Student: The target is a bacterial Ferritin/DPS domain-containing protein.

Target sequence: MTRTTELNKLVANLTVLYTKLHSFHWYVTGRSFYTLHEVFENYYNYTTESLDEVAERLLAIGGRPVSTLKGALEIATIKEATEKETTKEMVAAVFHDFELLINDLTHLMGVAEDEGDQGTSDLALGLKTQLEKNVWMLRSYLAD

Starting minibinder sequence: GFKYFTEEEKEEVLRKAKELGVTEQEADNYSKMVALLLQNGFDREYLFEAFKENYNLSDEQVKHIFDIADMMLEKYEEEFKKLKANQ

Structure prediction before any mutation:
């Protein structure tokens, strides 16, 4: 896989995840509503910031980021929200999606390094590190 | 976060956060996470030490973050009661 292919996969996945986190933000229920409502908001804000950084990096190295919802869905490996998740299922879905992104970012770091692209590798490391912090908190929530 | 705080409450907690070397973003983000975990039954003393270690924070910084989280939970409970009263 090339770094441009991996970056575009990230663009697609972050596009899908952004909408998914909004679905969870709107539909979360139960005793943790107020806390999770805001946690999902923090996550979609981080997601859209990350999306822009990845897409702009892709442009900077001569690629073409996917920029339609249909195109993103065709590339993405992150699944859309079903609108039927329970609150625990919402958190579990986000946890698994963050794990998927961490794995993809780890792979991107290797590919970018092989292509001599320190800039892309550094970007991937920064995104990965933040997701790892988020995963720790979500794992703790789910282990109970 | 601070959505349900009065302006006076928000100004006070953020003034103290700045005094302790905690940014507004840190105060907001960490307090939300503490509130979530406390609401879900995590041991308070365990979380206190975990936040110190995982985010490299002093006792005073974490204490203030937990104080903010307590305020958030109180505000959320007030909002929840309003919702139930309007059913």
């Amino acid at each position: 896989m090339t770094r441009t292919t991996e970056l575009n996969k990230l663009v697609a996945n972050l596009t899908v995840l952004y909408t998914k986190l909004h679905s969870f933000h709107w539909y979360v229920t139960g005793r943790s509503f107020y806390t999770l409502h805001e946690v999902f908001e923090n996550y979609y804000n981080y997601t859209t910031e990350s999306l822009d950084e990845v897409a702009e990096r892709l442009l900077a190295i001569g690629g073409r980021p996917v920029s339609t919802l249909k195109g993103a869905l065709e590339i993405a490996t992150i699944k859309e929200a079903t609108e039927k998740e329970t609150t625990k299922e919402m958190v579990a879905a986000v946890f698994h999606d963050f794990e998927l992104l961490i794995n993809d970012l780890t792979h991107l770091m290797g590919v970018a390094e092989d292509e001599g692209d320190q800039g892309t590798s550094d970007l991937a490391l920064g995104l990965k590190t933040q997701l790892e912090k988020n995963v720790w908190m979500l794992r703790s929530y789910l282990a109970d | 976060g601070f959505k349900y705080f009065t302006e006076e409450e928000k100004e006070e907690v953020l003034r103290k956060a700045k005094e302790l070397g905690v940014t507004e973003q840190e105060a907001d983000n960490y307090s939300k996470m503490v509130a979530l975990l406390l609401q879900n039954g995590f041991d308070r003393e365990y979380l206190f030490e975990a936040f110190k270690e995982n985010y490299n924070l002093s006792d005073e910084q974490v204490k203030h973050i937990f104080d903010i989280a307590d305020m958030m939970l109180e505000k959320y409970e007030e909002e929840f009661k309003k919702l139930k009263a309007n059913q």

Tutor: All the structures and effects on binding discussed here are computed predictions, not laboratory measurements.

Student: The first candidate carries Y76D, in the binder's fourth helix. What happens?

Tutor: The starting design has no reliable placement on the target, so Y76 has no contacts I can name. The modelled interaction gets weaker with aspartate. This candidate cannot be placed reliably either, which leaves the cause open. The start remains the running best.

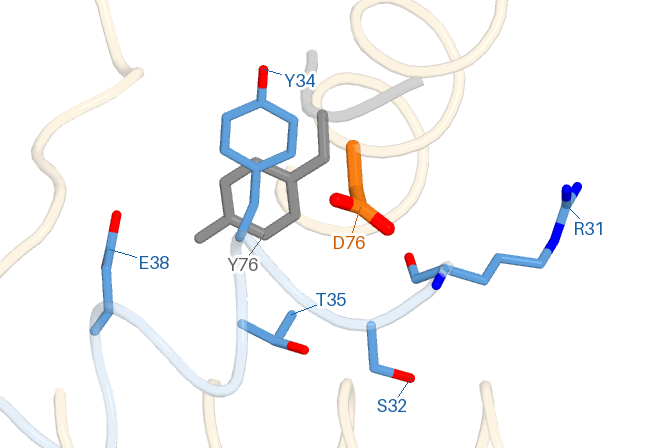
Y76D, with the old side chain in gray, the new one in orange, and target R31, S32, Y34, T35 and E38 in blue. In every panel, a dashed line is a polar contact in that particular model; the description keeps to bonds found in a majority of the models.

Student: What about L37A, in binder helix 2?

Tutor: The partners of L37 are equally uncertain, and the modelled interaction stays about the same. With neither version settled on the target, this says little about what the position needs. Leucine stays.

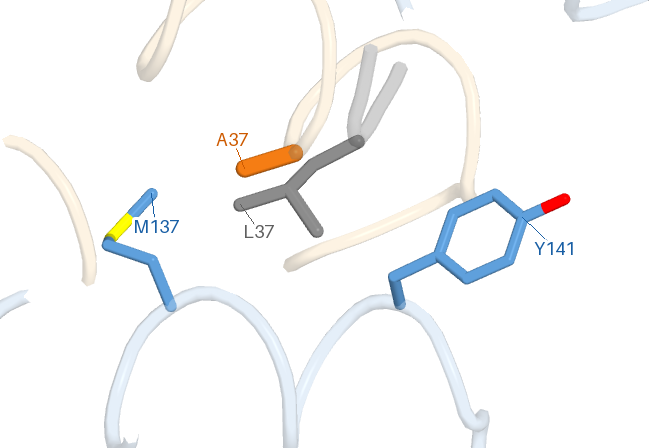
L37A, shown with target M137 and Y141.

Student: How does F80E, in helix 4, fare?

Tutor: F80 has no trustworthy contacts to compare against. The modelled interaction gets stronger, and this becomes the running best. The binder now has a credible placement, in which E80 only grazes target Y34. So little contact hardly explains the gain, though glutamate may suit a water-exposed position better than phenylalanine.

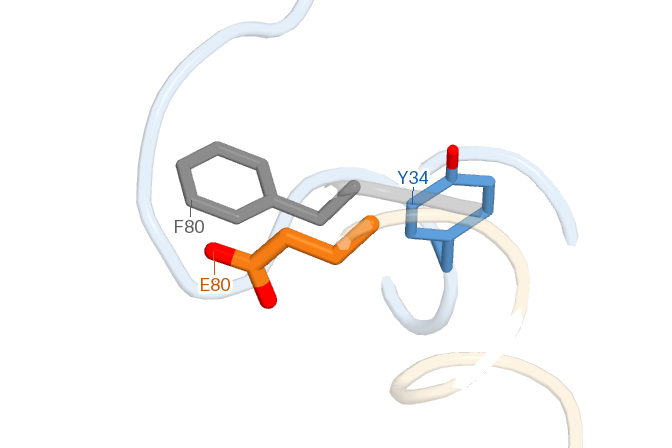
F80E, shown with target Y34.

Student: With E80 in place, what does G1L do?

Tutor: G1, in the binder's opening loop, just brushes target E38. The mutation leaves the modelled interaction essentially unchanged. Leucine finds no lasting partner on the target, which probably explains the indifference, and it is not carried forward.

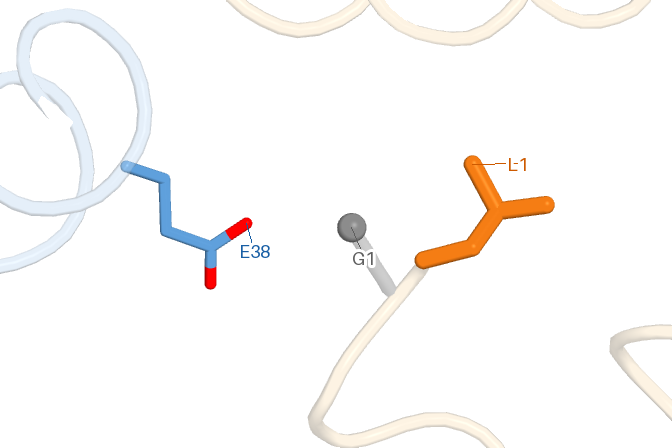
G1L, shown with target E38.

Student: And L36W, in binder helix 2?

Tutor: Binder L36 rests against the target's T35, L36 and Y141. With tryptophan, the modelled interaction gets far weaker, and the binder loses its reliable placement. The double ring is probably too large for the space that leucine fills.

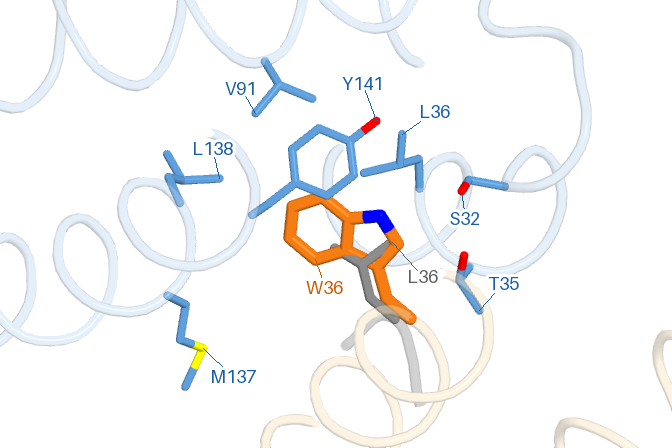
Binder mutation L36W, with target residues including T35, L36 and Y141.

Student: What comes of F42K, in the loop after helix 2?

Tutor: F42 lies against target S140 and D144. Lysine makes the modelled interaction stronger and joins E80 in the running best. It hydrogen-bonds to the backbone of target S140 and A143 and leans on Y141. Backbone carbonyls near the end of a helix are good partners for a positive group, which may outweigh two losses: binder D28's hydrogen bond to target N42, and binder Y30's contact with target M137.

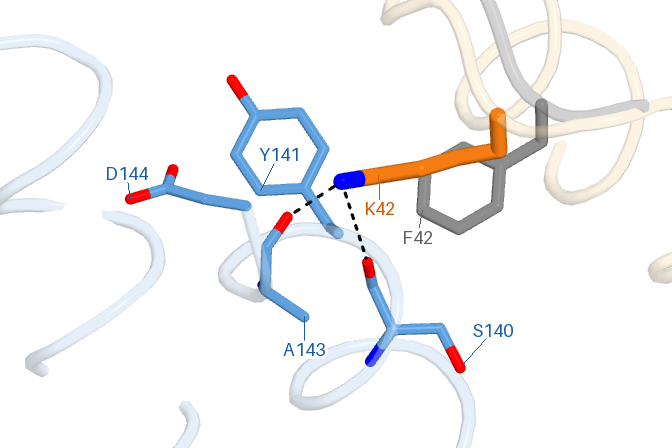
F42K, shown with target S140, Y141, A143 and D144.

Student: What does N40W do in helix 2?

Tutor: N40 hydrogen-bonds to target S32 and touches Y141. The modelled interaction becomes much weaker, and no dependable placement remains. Tryptophan likely both disrupts that bond and crowds a spot suited to a small polar group, so asparagine stays.

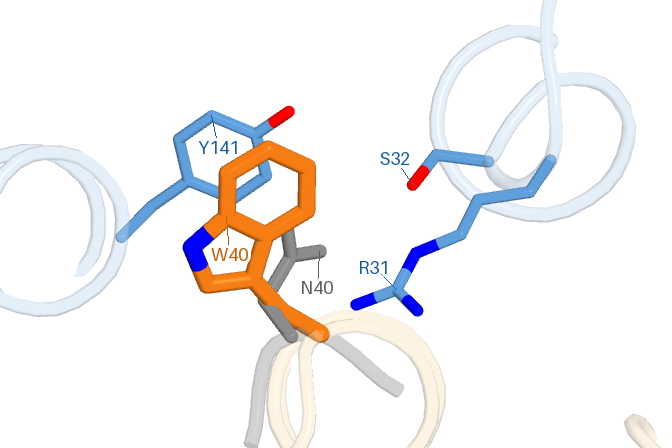
N40W, shown with target R31, S32 and Y141.

Student: How about Y55L, in binder helix 3?

Tutor: Y55 sits against target K133, W136 and M137. Here the modelled interaction gets far stronger, so L55 enters the running best. Leucine keeps the K133 and W136 contacts and gives up M137, which binder Y30 now touches again. Binder Q39 also settles against target S32. The smaller hydrophobic side chain may let the neighboring helices seat more closely.

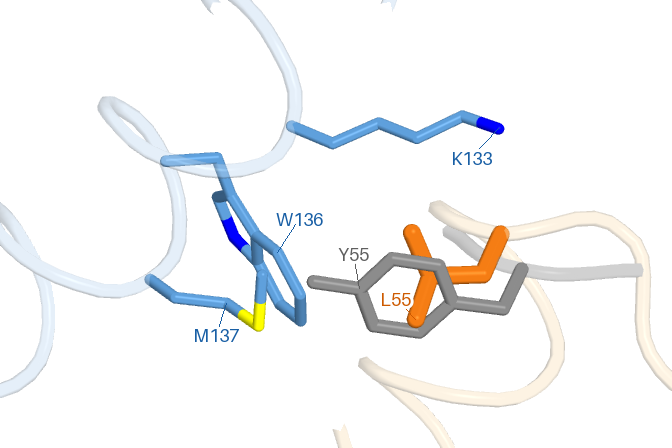
Y55L, shown with target K133, W136 and M137.

Student: The next candidate has L36F. How does it compare?

Tutor: Binder L36 still meets target T35, L36 and Y141. Phenylalanine gives a weaker modelled interaction and is not kept. It retains those partners and adds target S32, while binder G1 gains a backbone hydrogen bond to target E38 and binder K32 touches target N42. However, binder Q39 loses its hydrogen bond and packing with S32. The ring may be displacing a useful polar neighbor.

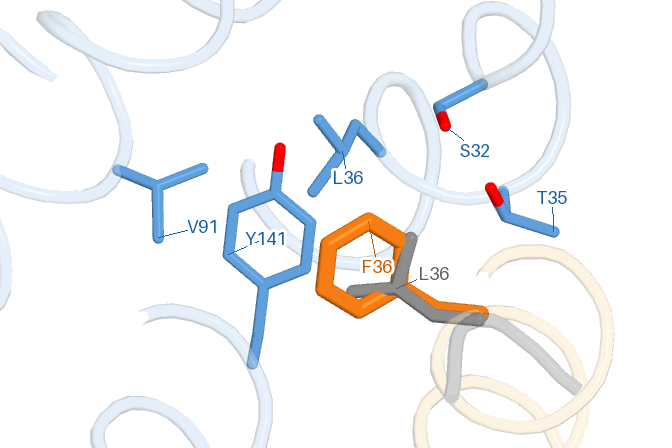
Binder mutation L36F, with target S32, T35, L36, V91 and Y141.

Student: And D28T, earlier in helix 2?

Tutor: D28 makes only glancing contact with target N42 in the running best. The modelled interaction weakens, so aspartate stays. Threonine touches N42 just as lightly. Elsewhere, binder G1 gains a backbone hydrogen bond to target E38, and binder Q39 stops resting on target S32. These shifts offer no clear explanation.

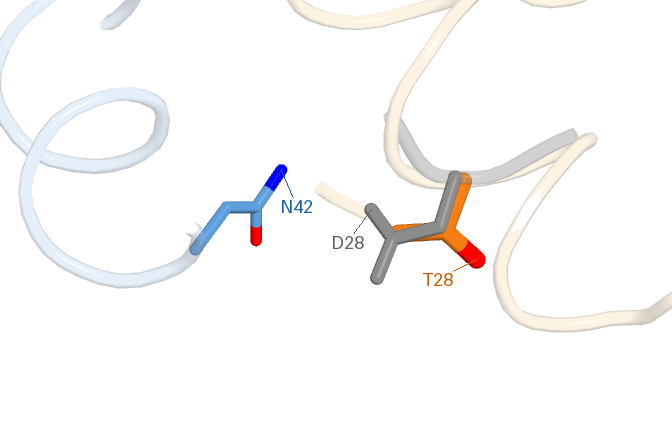
D28T, shown with target N42.

Student: What happens with M33F, in the same helix?

Tutor: M33 nestles against target V39 and M137. The result is a weaker modelled interaction, and methionine is retained. Phenylalanine keeps both partners and also reaches target Y43 and L138, but binder A50 loses contact with target W136. A rigid ring may prop helix 3 away where flexible methionine fits, so touching more residues need not help.

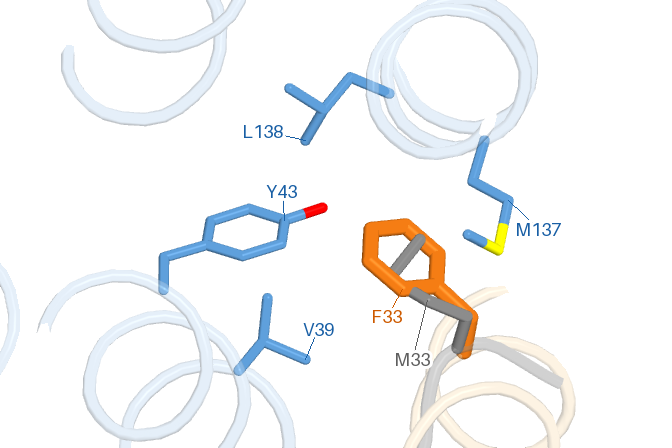
M33F, shown with target V39, Y43, M137 and L138.

Student: What is the effect of N29Y, also in helix 2?

Tutor: N29 touches target N42 and Y46 and hydrogen-bonds to both. The modelled interaction holds roughly level. Tyrosine lets go of Y46 but lies against N42 and bonds to its backbone, perhaps an even trade. The running best keeps N29.

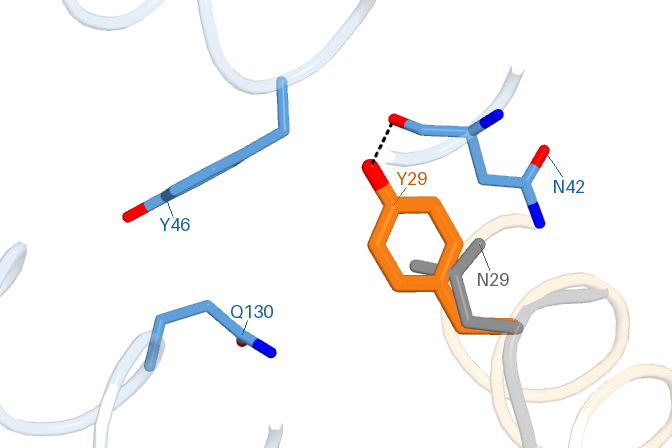
N29Y, shown with target N42, Y46 and Q130.

Student: How does L37F turn out?

Tutor: In the running best, L37 contacts target S140 and Y141. The modelled interaction gets weaker, so leucine stays. Phenylalanine adds target M137, but binder Q39 loses its hydrogen bonds to target S32 and the R31 backbone, along with its packing on S32. As with L36F, extra bulk seems to disturb the polar contacts nearby.

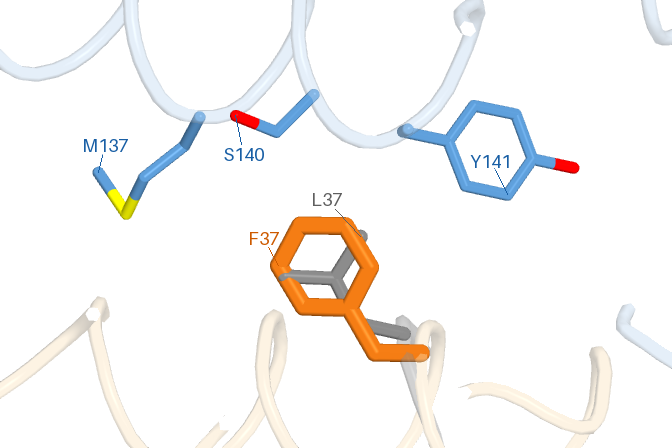
L37F, shown with target M137, S140 and Y141.

Student: This candidate pairs K32L with Q39E, both in helix 2. What follows?

Tutor: K32 lies against target E38, forms a salt bridge with it and hydrogen-bonds to N42. Binder Q39 hydrogen-bonds to target R31, S32 and T35 and rests on S32. Together the mutations make the modelled interaction stronger, and both join the running best.

L32 trades the polar links for packing against target E38 and V39. E39 loses the R31 bonds but both touches and hydrogen-bonds to S32 and T35. Binder Y76 stops packing against E38. Leucine may help by covering hydrophobic V39, and glutamate by accepting bonds from the hydroxyl groups, but their contributions cannot be separated.

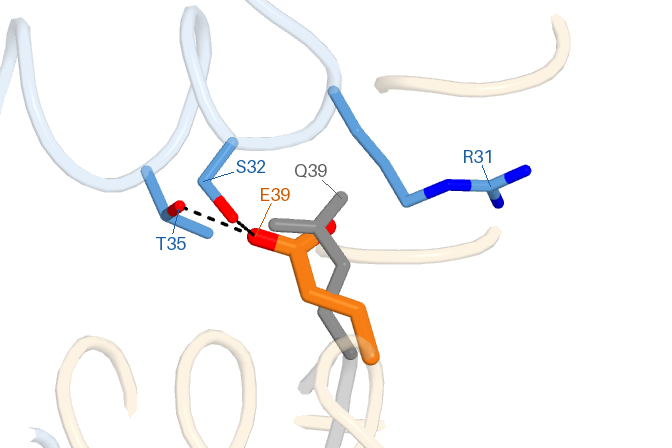
Q39E, shown with target R31, S32 and T35.

Student: What does L36S do on that background?

Tutor: Binder L36 again lies among target T35, L36 and Y141. Serine leaves the modelled interaction far weaker and is dropped. It hydrogen-bonds to T35 and still touches T35 and Y141, but no longer reaches target L36. Binder E39 also loses its bond to target S32 and its packing on S32 and T35. Taken with the two aromatic variants, this suggests a site for a medium-sized hydrophobic side chain.

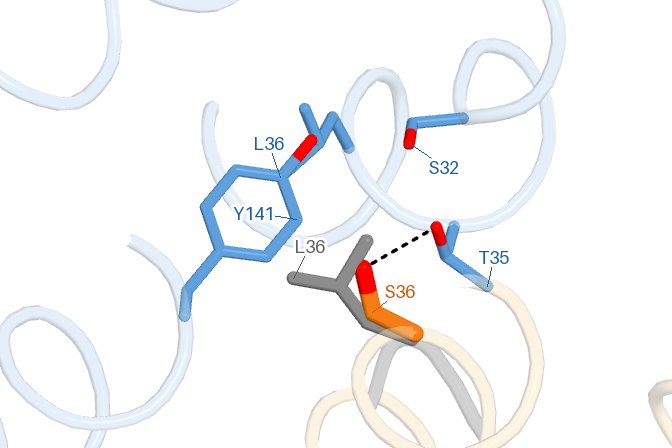
Binder mutation L36S, with target S32, T35, L36 and Y141.

Student: And L32Y?

Tutor: L32 covers target E38 and V39. The modelled interaction weakens sharply, so leucine remains. Tyrosine hydrogen-bonds to E38 and lies against E38 and N42, leaving V39. Binder N29 gains packing on N42, but binder D28 and Y76 lose their hydrogen bonds to N42 and E38, respectively. The ring probably sacrifices a hydrophobic contact while upsetting its neighbors' bonds.

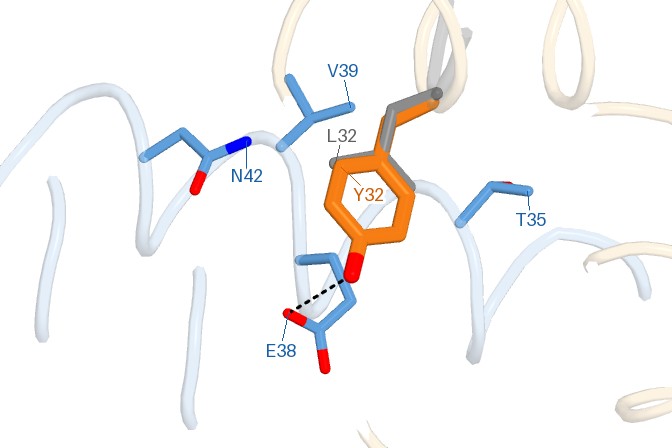
L32Y, shown with target T35, E38, V39 and N42.

Student: What about Y76F together with L83R, in helix 4?

Tutor: Y76 rests on target Y34 and T35 and hydrogen-bonds to E38, while binder L83 only skims Y34. There is little change in the modelled interaction, and neither mutation is kept. F76 preserves the packing without the hydrogen bond, R83 still only skims Y34, and binder D28 comes near the like-charged E38. The ring may matter more than its hydroxyl, although the two mutations could offset each other.

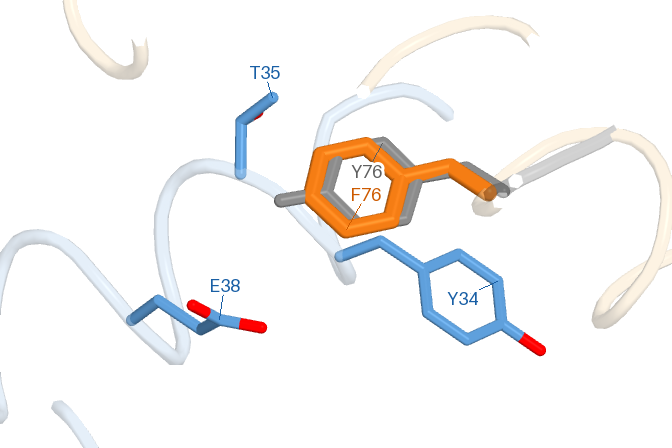
Y76F, shown with target Y34, T35 and E38.

Student: Which design is best overall?

Tutor: The one carrying K32L, Q39E, F42K, Y55L and F80E. Its modelled interaction is far stronger than the start's, and its interface is predicted with confidence.

Its sequence: GFKYFTEEEKEEVLRKAKELGVTEQEADNYSLMVALLLENGKDREYLFEAFKENLNLSDEQVKHIFDIADMMLEKYEEEEKKLKANQ

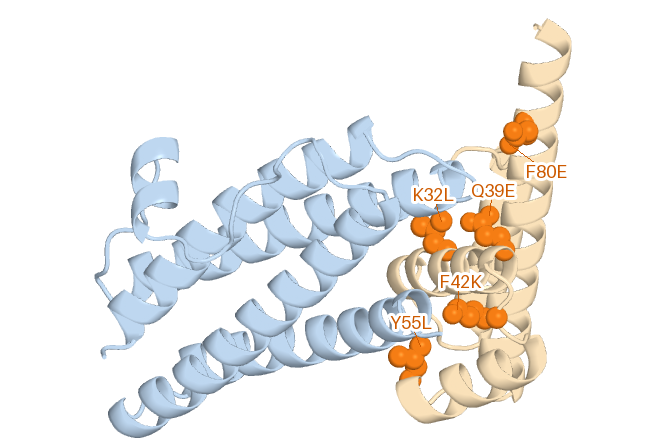
The whole final complex, with the target pale blue, the binder pale orange and the side chains that differ from the start as orange spheres.

Student: So what does this target want from a binder?

Tutor: The predictions favor medium-sized, nonaromatic hydrophobic side chains at the center of binder helix 2. L32 and M33 cover target V39, with M33 and the neighboring Y30 reaching target M137. Binder L36 fits against target T35, L36 and Y141, and binder L37 against target S140 and Y141.

Around that core they favor hydrogen-bonding groups: binder D28 and N29 at target N42, E39 at target S32 and T35, N40 at target S32, and K42 at the backbone of target A143. In helix 3, binder A50, F51, N54 and L55 gather around target W136, with leucine much preferred to tyrosine at 55. Binder Y4, Y76 and E79 meet target Y34, and the predictions favor a ring over aspartate at 76 and glutamate over phenylalanine at 80.

They disfavor aromatic rings at binder positions 32, 33, 36, 37 and 40, serine at 36 and threonine at 28. Above all, they favor side chains that fill the available space while leaving their neighbors' contacts intact.